# Fitting an antibody Fv to a Chloroflexota ABM domain

How can antibody loops grip a surface that mixes nonpolar side chains, charged groups and exposed backbone? Burying the first releases water, but burying the others is costly unless they find polar partners. This is the problem posed by the helices, strands and loop at one site on an ABM domain-containing protein from Chloroflexota.

Target sequence: MYARVVTIYVKPGSMDEGINIYESSIVPAMKKQLGFKGTTLLANKDTNTALSISLWETEADMQAGEASGYLQTQFAKAAQLFTAPPANAHYEVAVQV

Starting Fv: VH: EVQLVESGGGLVQPGRSLRLSCAASGFTFSKNPMHWVRQAPGKGLEWVSGISGTGGTTDYADSVKGRFTISRDNAKNSLYLQMNSLRAEDTALYYCAKIDTNFLDLANYNAYWGQGTLVTVSS VL: DIQMTQSPSSLSASVGDRVTITCRASQSIYAALNWFQHKPGKAPKLLIYGAKWLQSGVPSRFSGSGSGTDFTLTISSLQPEDFATYYCQQTYDSTKLTFGQGTKLEIK

Predicted structure:
Amino acid sequence: MYARVVTIYVKPGSMDEGINIYESSIVPAMKKQLGFKGTTLLANKDTNTALSISLWETEADMQAGEASGYLQTQFAKAAQLFTAPPANAHYEVAVQV
Amino acid sequence: EVQLVESGGGLVQPGRSLRLSCAASGFTFSKNPMHWVRQAPGKGLEWVSGISGTGGTTDYADSVKGRFTISRDNAKNSLYLQMNSLRAEDTALYYCAKIDTNFLDLANYNAYWGQGTLVTVSS
Amino acid sequence: DIQMTQSPSSLSASVGDRVTITCRASQSIYAALNWFQHKPGKAPKLLIYGAKWLQSGVPSRFSGSGSGTDFTLTISSLQPEDFATYYCQQTYDSTKLTFGQGTKLEIK
């Protein structure tokens, strides 16, 4: 199982709008991707930072989902809220409880 | 350290064929979509064709659809454009390009181009 | 297909001038827009990605703005090396990366 971790920085006061776009547009698009196992969005309003942690059955599924034009277009909807370019990192899930 | 080197351009007669090649280095080729972009003399940049990292998905500009075929060999880190039934309007400098479209990783966003290879279609 | 229309097609300006180039998409592309600089005999150079993010190594006099359908590239104080042709490119439809027709920036 693999995880994609996206670090997201938003404009002060924009976190709730970003969460809404994530829930209404991005999550449904992720659910359509092969091998999707779930996602969590962590938000810190004090630092205006969020982490999107998505779980994928295989590394290939994670990379194919990342390359999906449909998923890309949903993330683009939130881009006007960003104060810095989001950073992406890939992990193998070593422990999950 | 990303390098893209095009080759295979030249002078050809209308109706003939050419095959362009692009040698890629400095990145994981098989994980990256690739594109051909051309510029005709005195004209702007025109996207010609694109191919997914695995090669499973291809697309073409309407002006070349049915005549051009994009392909890749991930074992050789090479991109190809087979150009059949060439027309005078296909005369252009052809670029191999790695253009990121990934909104999941804007912090590592880049676009890389080769130097281009010239195709002249003339009698 | 998404059509990209640039304005103006060309302009003349002097060193030190503030220059603005616009790009309009035929449909919303949100922030999925690149700006390229292209000089004769060189490969195109990425200046701005995601409509507003300055590429590493690009001078801070370049800036981008806009979202949806209307986008702007600004050069705050034109330098001699900035005379080139500029292209916008949409990346919203990642299968067909459409360019604007270009804006040629010339010395007055």

All structures and binding effects here are computed, and none has been tested experimentally. Numbering is sequential along each chain. Binder residues are marked VH or VL, and unmarked residues belong to the target. The starting Fv is the initial working design.

## VH p.Asn102Thr + p.Ala107Phe

What happens when these CDR-H3 residues change together? Predicted binding is much weaker. VH Asn102 hydrogen-bonds to Glu66, while VH Ala107 lies against Ala87 and pairs its backbone with Pro86. The mutant has no reliable pose. Threonine may fall short, or phenylalanine may crowd the backbone pairing.

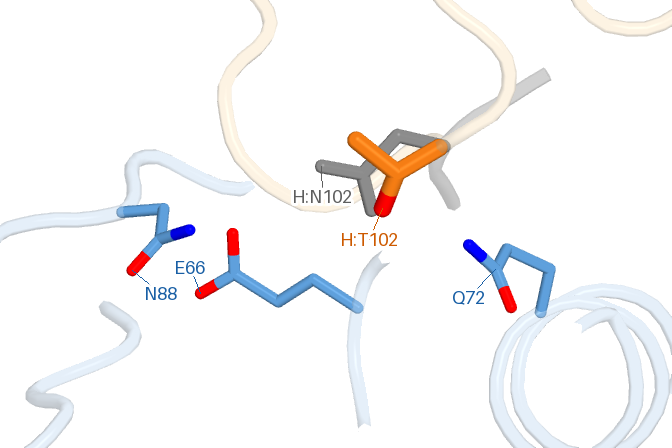
VH p.Asn102Thr near Glu66, Gln72 and Asn88, with the old side chain gray, the new one orange and target residues blue. Only one of the repeated predictions is pictured each time, with dashes for its possible hydrogen bonds; the description keeps to bonds found in a majority of the models.

## VH p.Phe103Leu + VL p.Tyr92Phe

Does trimming these aromatics matter? Predicted affinity is essentially unchanged, and the working design stays. VH Phe103 covers Phe75, Ala76 and Ala79; leucine keeps Ala76 and adds a backbone hydrogen bond to Gln72. In CDR-L3, VL Phe92 still meets Thr73, now also through its backbone. Gains and losses may cancel.

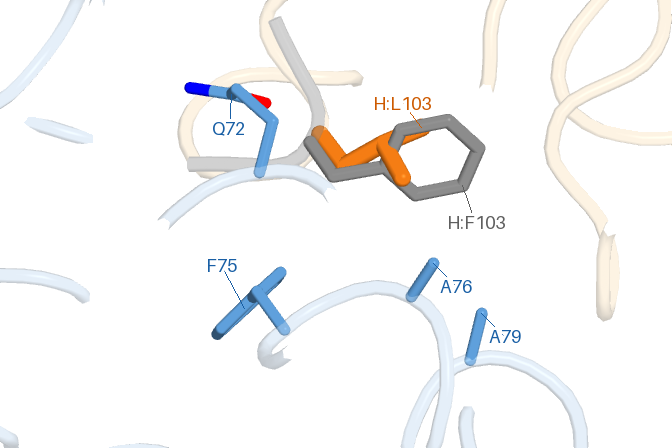
VH p.Phe103Leu beside Gln72, Phe75, Ala76 and Ala79.

## VH p.Leu106Tyr

How does tyrosine fare at this CDR-H3 position? It comes out behind in the prediction. Like leucine, it rests on Pro85 and Pro86 and pairs backbones with Pro86. However, it misses Phe82, and VH Leu104 leaves Arg4, suggesting that the bulkier ring shifts the loop.

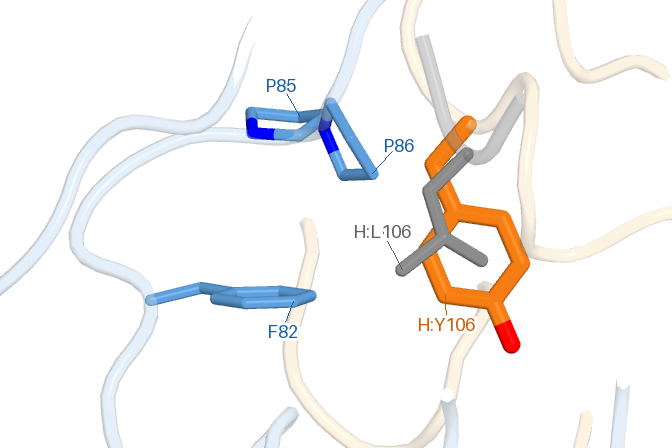
VH p.Leu106Tyr beside Phe82, Pro85 and Pro86.

## VH p.Leu106Asp + VL p.Tyr49Gln

What if both positions become more polar? The pair is computed to be highly unfavorable, with no dependable pose. Aspartate brings charge to leucine's nonpolar patch, a plausible cost. Framework VL Tyr49 only grazes Pro85, but losing its ring could also contribute.

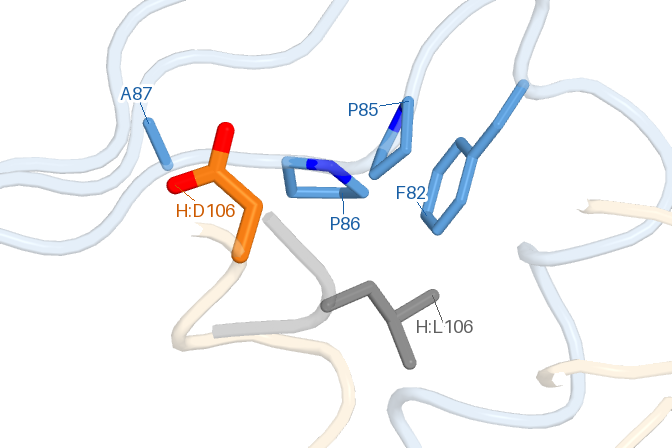
VH p.Leu106Asp, laid onto the earlier pose, near Phe82, Pro85, Pro86 and Ala87.

## VH p.Asn102Thr + VL p.Tyr30Leu

How does threonine do alongside a CDR-L1 mutation? Predicted affinity decreases sharply, and the placement becomes uncertain. The mutations remove the amide that bonds to Glu66 and the ring that covers Ala76 and Lys77. Threonine recurs as a suspect but is never tested alone.

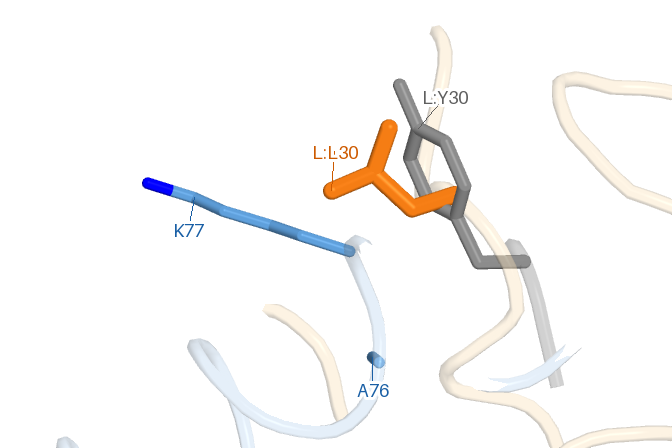
VL p.Tyr30Leu beside Ala76 and Lys77.

## VH p.Phe103Met

Can a flexible chain replace this ring? The prediction is about level, so phenylalanine stays. Methionine, like leucine, keeps Ala76, gives up Phe75 and Ala79, and bonds to Gln72 through its backbone. The position seems to accept several hydrophobic shapes.

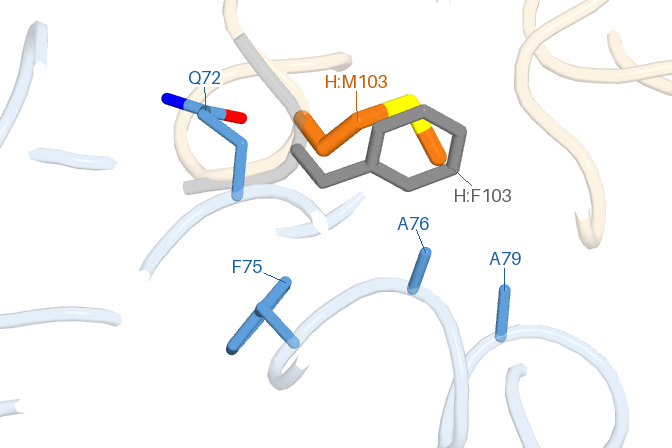
VH p.Phe103Met beside Gln72, Phe75, Ala76 and Ala79.

## VH p.Leu106Tyr + VL p.Tyr30Trp

What do larger side chains at both sites do? They are expected to hurt badly, and no clear pose emerges. VH Tyr106 alone costs less, so tryptophan appears to add a penalty in this combination, perhaps by crowding Ala76 and Lys77.

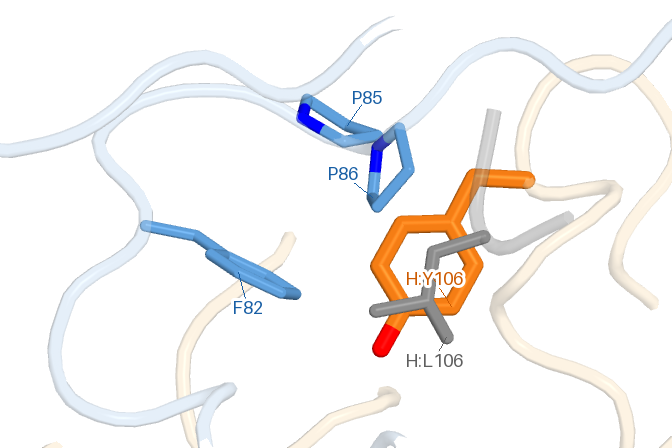
VH p.Leu106Tyr beside Phe82, Pro85 and Pro86.

## VH p.Leu104Met + p.Asp105Asn

What follows from changing these CDR-H3 neighbors? Predicted binding is much stronger, and both mutations enter the working design. VH Leu104 touches Arg4 and Phe75; methionine also reaches Val6, Glu66 and Leu71. VH Asp105 bonds to the backbone of Asn88, whereas asparagine bonds to its side chain. VL Lys52 also no longer sits near the like-charged Lys11. Fuller packing and a neutral amide could both help, but their shares cannot be separated.

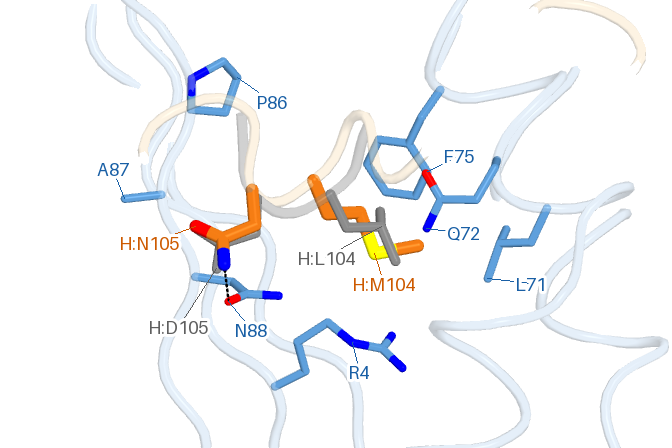
VH p.Leu104Met + p.Asp105Asn among Arg4, Leu71, Phe75 and Asn88.

## VL p.Ala32Met

What does extra length do in CDR-L1? Predicted affinity increases, and methionine joins the working design. Alanine scarcely reaches Ala76, whereas methionine lies against Gln72, Thr73 and Ala76, probably filling a gap. VH Ala107 gains Pro85 and VL Tyr30 gains Thr73, although VH Phe103 loses Phe75 and VH Met104 loses Val6.

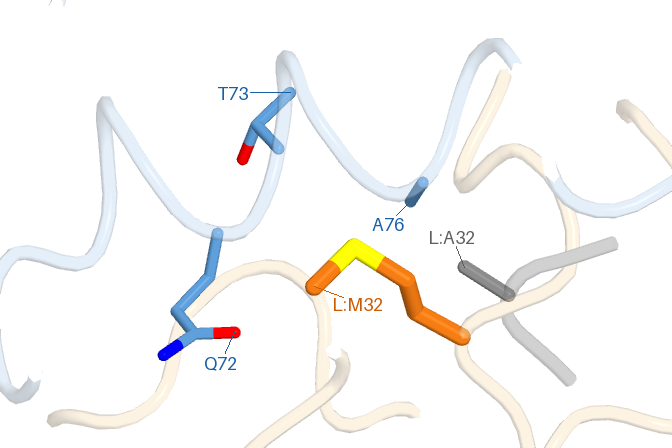
VL p.Ala32Met beside Gln72, Thr73 and Ala76.

## VH p.Asn102His + p.Leu106Met

Can histidine and methionine take over these roles? The design falls behind in the prediction. VH Asn102 by now hydrogen-bonds to Glu66 and Gln72, but histidine merely brushes Gln72. Methionine keeps Pro86 and loses Pro85. VH Asn105 also drops its bond to Asn88, so the disturbance seems to spread along the loop.

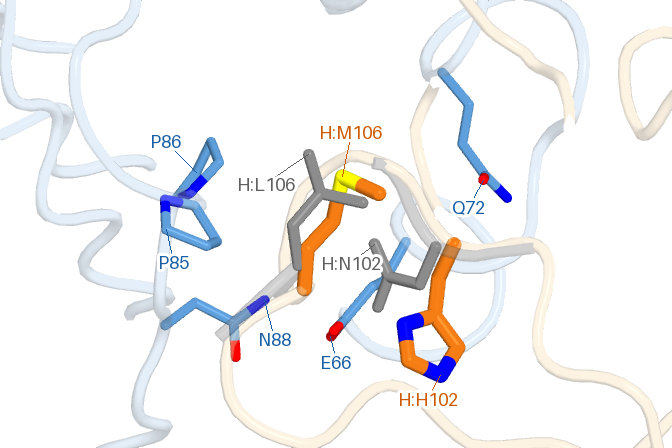
VH p.Asn102His + p.Leu106Met near Glu66, Gln72, Pro85 and Pro86.

## VL p.Tyr49Asp

How much does a residue at the rim matter? This mutation alone is computed to be strongly unfavorable and leaves no trustworthy pose. Tyrosine's faint contact with Pro85 cannot explain that. Its ring may support the neighboring loops, or a charge may be poorly tolerated there.

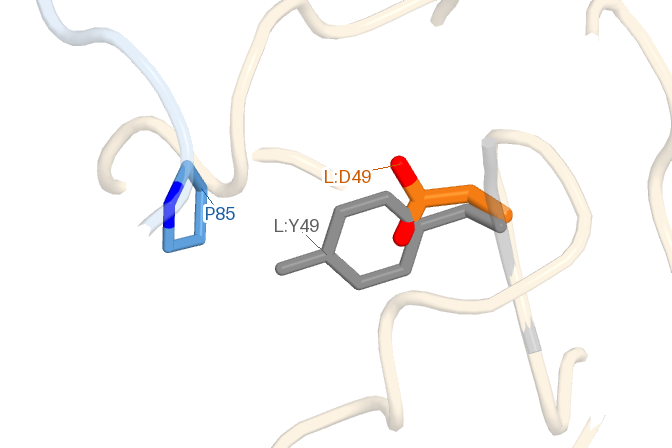
VL p.Tyr49Asp, laid onto the earlier pose, near Pro85.

## VH p.Leu106Val + VL p.Lys52Arg

Are these conservative swaps interchangeable with the originals? Together they are expected to hurt greatly. Valine keeps Pro85 but loses both packing and backbone pairing with Pro86. In CDR-L2, arginine retains lysine's bond to the Phe82 backbone and adds one to the Ala79 backbone. Elsewhere, VH Asn102 loses its Glu66 bond and VH Lys31 leaves Gln63. The new contacts apparently fail to compensate.

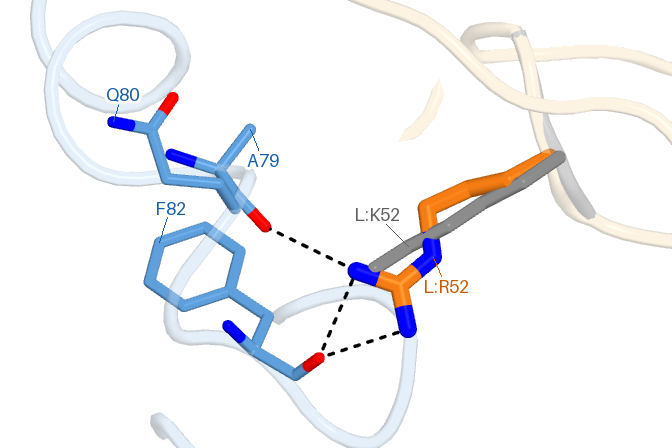
VL p.Lys52Arg near Ala79, Gln80 and Phe82.

## VH p.Ala107Phe + VL p.Met32Asn

What if one side chain grows while another turns polar? Predicted binding is far weaker, with no settled pose. Phenylalanine may not fit where alanine nestles against Pro85 and Ala87, while asparagine may forfeit methionine's packing on the helix. Either could be responsible.

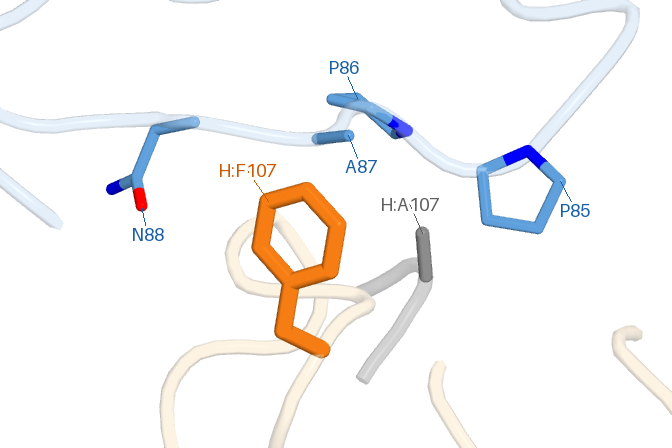
VH p.Ala107Phe, laid onto the earlier pose, near Pro85, Pro86, Ala87 and Asn88.

## VH p.Met104Asn + p.Leu106Phe

How do an amide and a ring serve here? Predicted affinity decreases steeply. Asparagine keeps Phe75 but abandons Arg4, Glu66 and Leu71. It bonds to Asn88, while VH Asn105 loses that bond. Phenylalanine preserves leucine's proline contacts, so the vacated methionine site is the likelier cause, though that is unproven.

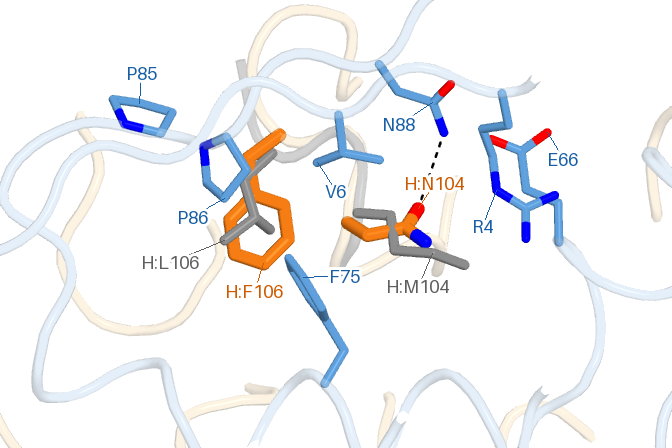
VH p.Met104Asn + p.Leu106Phe among Arg4, Glu66, Phe75, Pro85, Pro86 and Asn88.

## VL p.Tyr30Asn + p.Tyr49Phe

What comes of replacing both tyrosines? The pair comes out ahead in the prediction and is kept. VL Asn30 gives up Lys77, retains Ala76 and trades packing on Thr73 for a hydrogen bond to its backbone. VL Phe49 keeps a ring but has no persistent target contact. VH Phe103 regains Phe75, and VH Met104 regains Val6 while leaving Glu66. CDR-H3 may sit better, but neither mutation can claim sole credit.

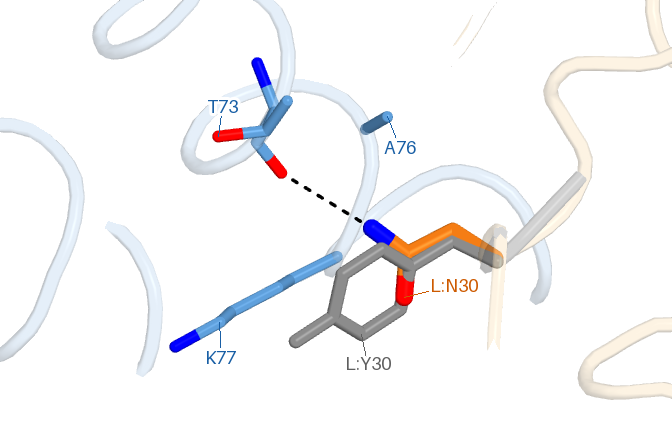
VL p.Tyr30Asn beside Thr73, Ala76 and Lys77.

## The resulting Fv

The best design overall carries VH p.Leu104Met + p.Asp105Asn and VL p.Tyr30Asn + p.Ala32Met + p.Tyr49Phe. Its modeled interface is confident, and its predicted binding is far stronger than that of the starting Fv.

Final sequence: VH: EVQLVESGGGLVQPGRSLRLSCAASGFTFSKNPMHWVRQAPGKGLEWVSGISGTGGTTDYADSVKGRFTISRDNAKNSLYLQMNSLRAEDTALYYCAKIDTNFMNLANYNAYWGQGTLVTVSS VL: DIQMTQSPSSLSASVGDRVTITCRASQSINAMLNWFQHKPGKAPKLLIFGAKWLQSGVPSRFSGSGSGTDFTLTISSLQPEDFATYYCQQTYDSTKLTFGQGTKLEIK

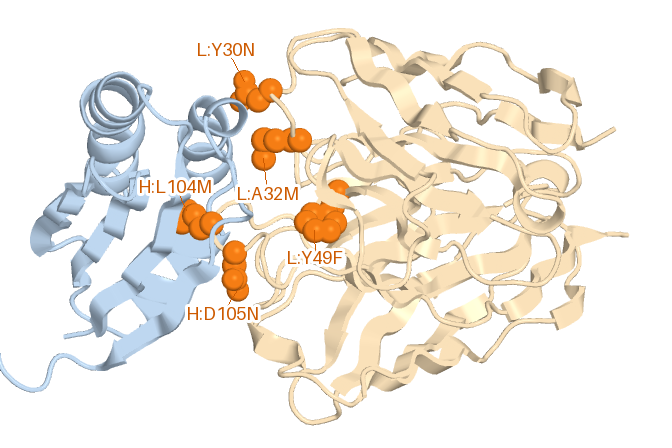
The final complex, with the target pale blue, the binder pale orange and the mutated side chains as orange spheres.

## What this target wants

The predictions favor a CDR-H3 that combines hydrophobic packing with well-placed amides. VH Met104 reaches Arg4, Val6, Leu71 and Phe75, flanked by a hydrophobic residue at VH 103. VH Asn102 bonds to Glu66 and Gln72, and VH Asn105 to Asn88. VH Leu106 and the small VH Ala107 pair their backbones with Pro86.

On VL, the predictions favor a long nonpolar side chain at 32 and, as a pair, asparagine at 30 with phenylalanine at 49. VL Lys52 and VL Trp53 hold the loop around Phe82, although tryptophan is never varied.

The clearest mutations to avoid are aspartate at VL 49 and tyrosine at VH 106, each predicted to be unfavorable alone. Other replacements at VH 102 or 106, bulk at VH 107 or VL 30, and asparagine at VH 104 or VL 32 also look risky, but only on evidence from combined mutations.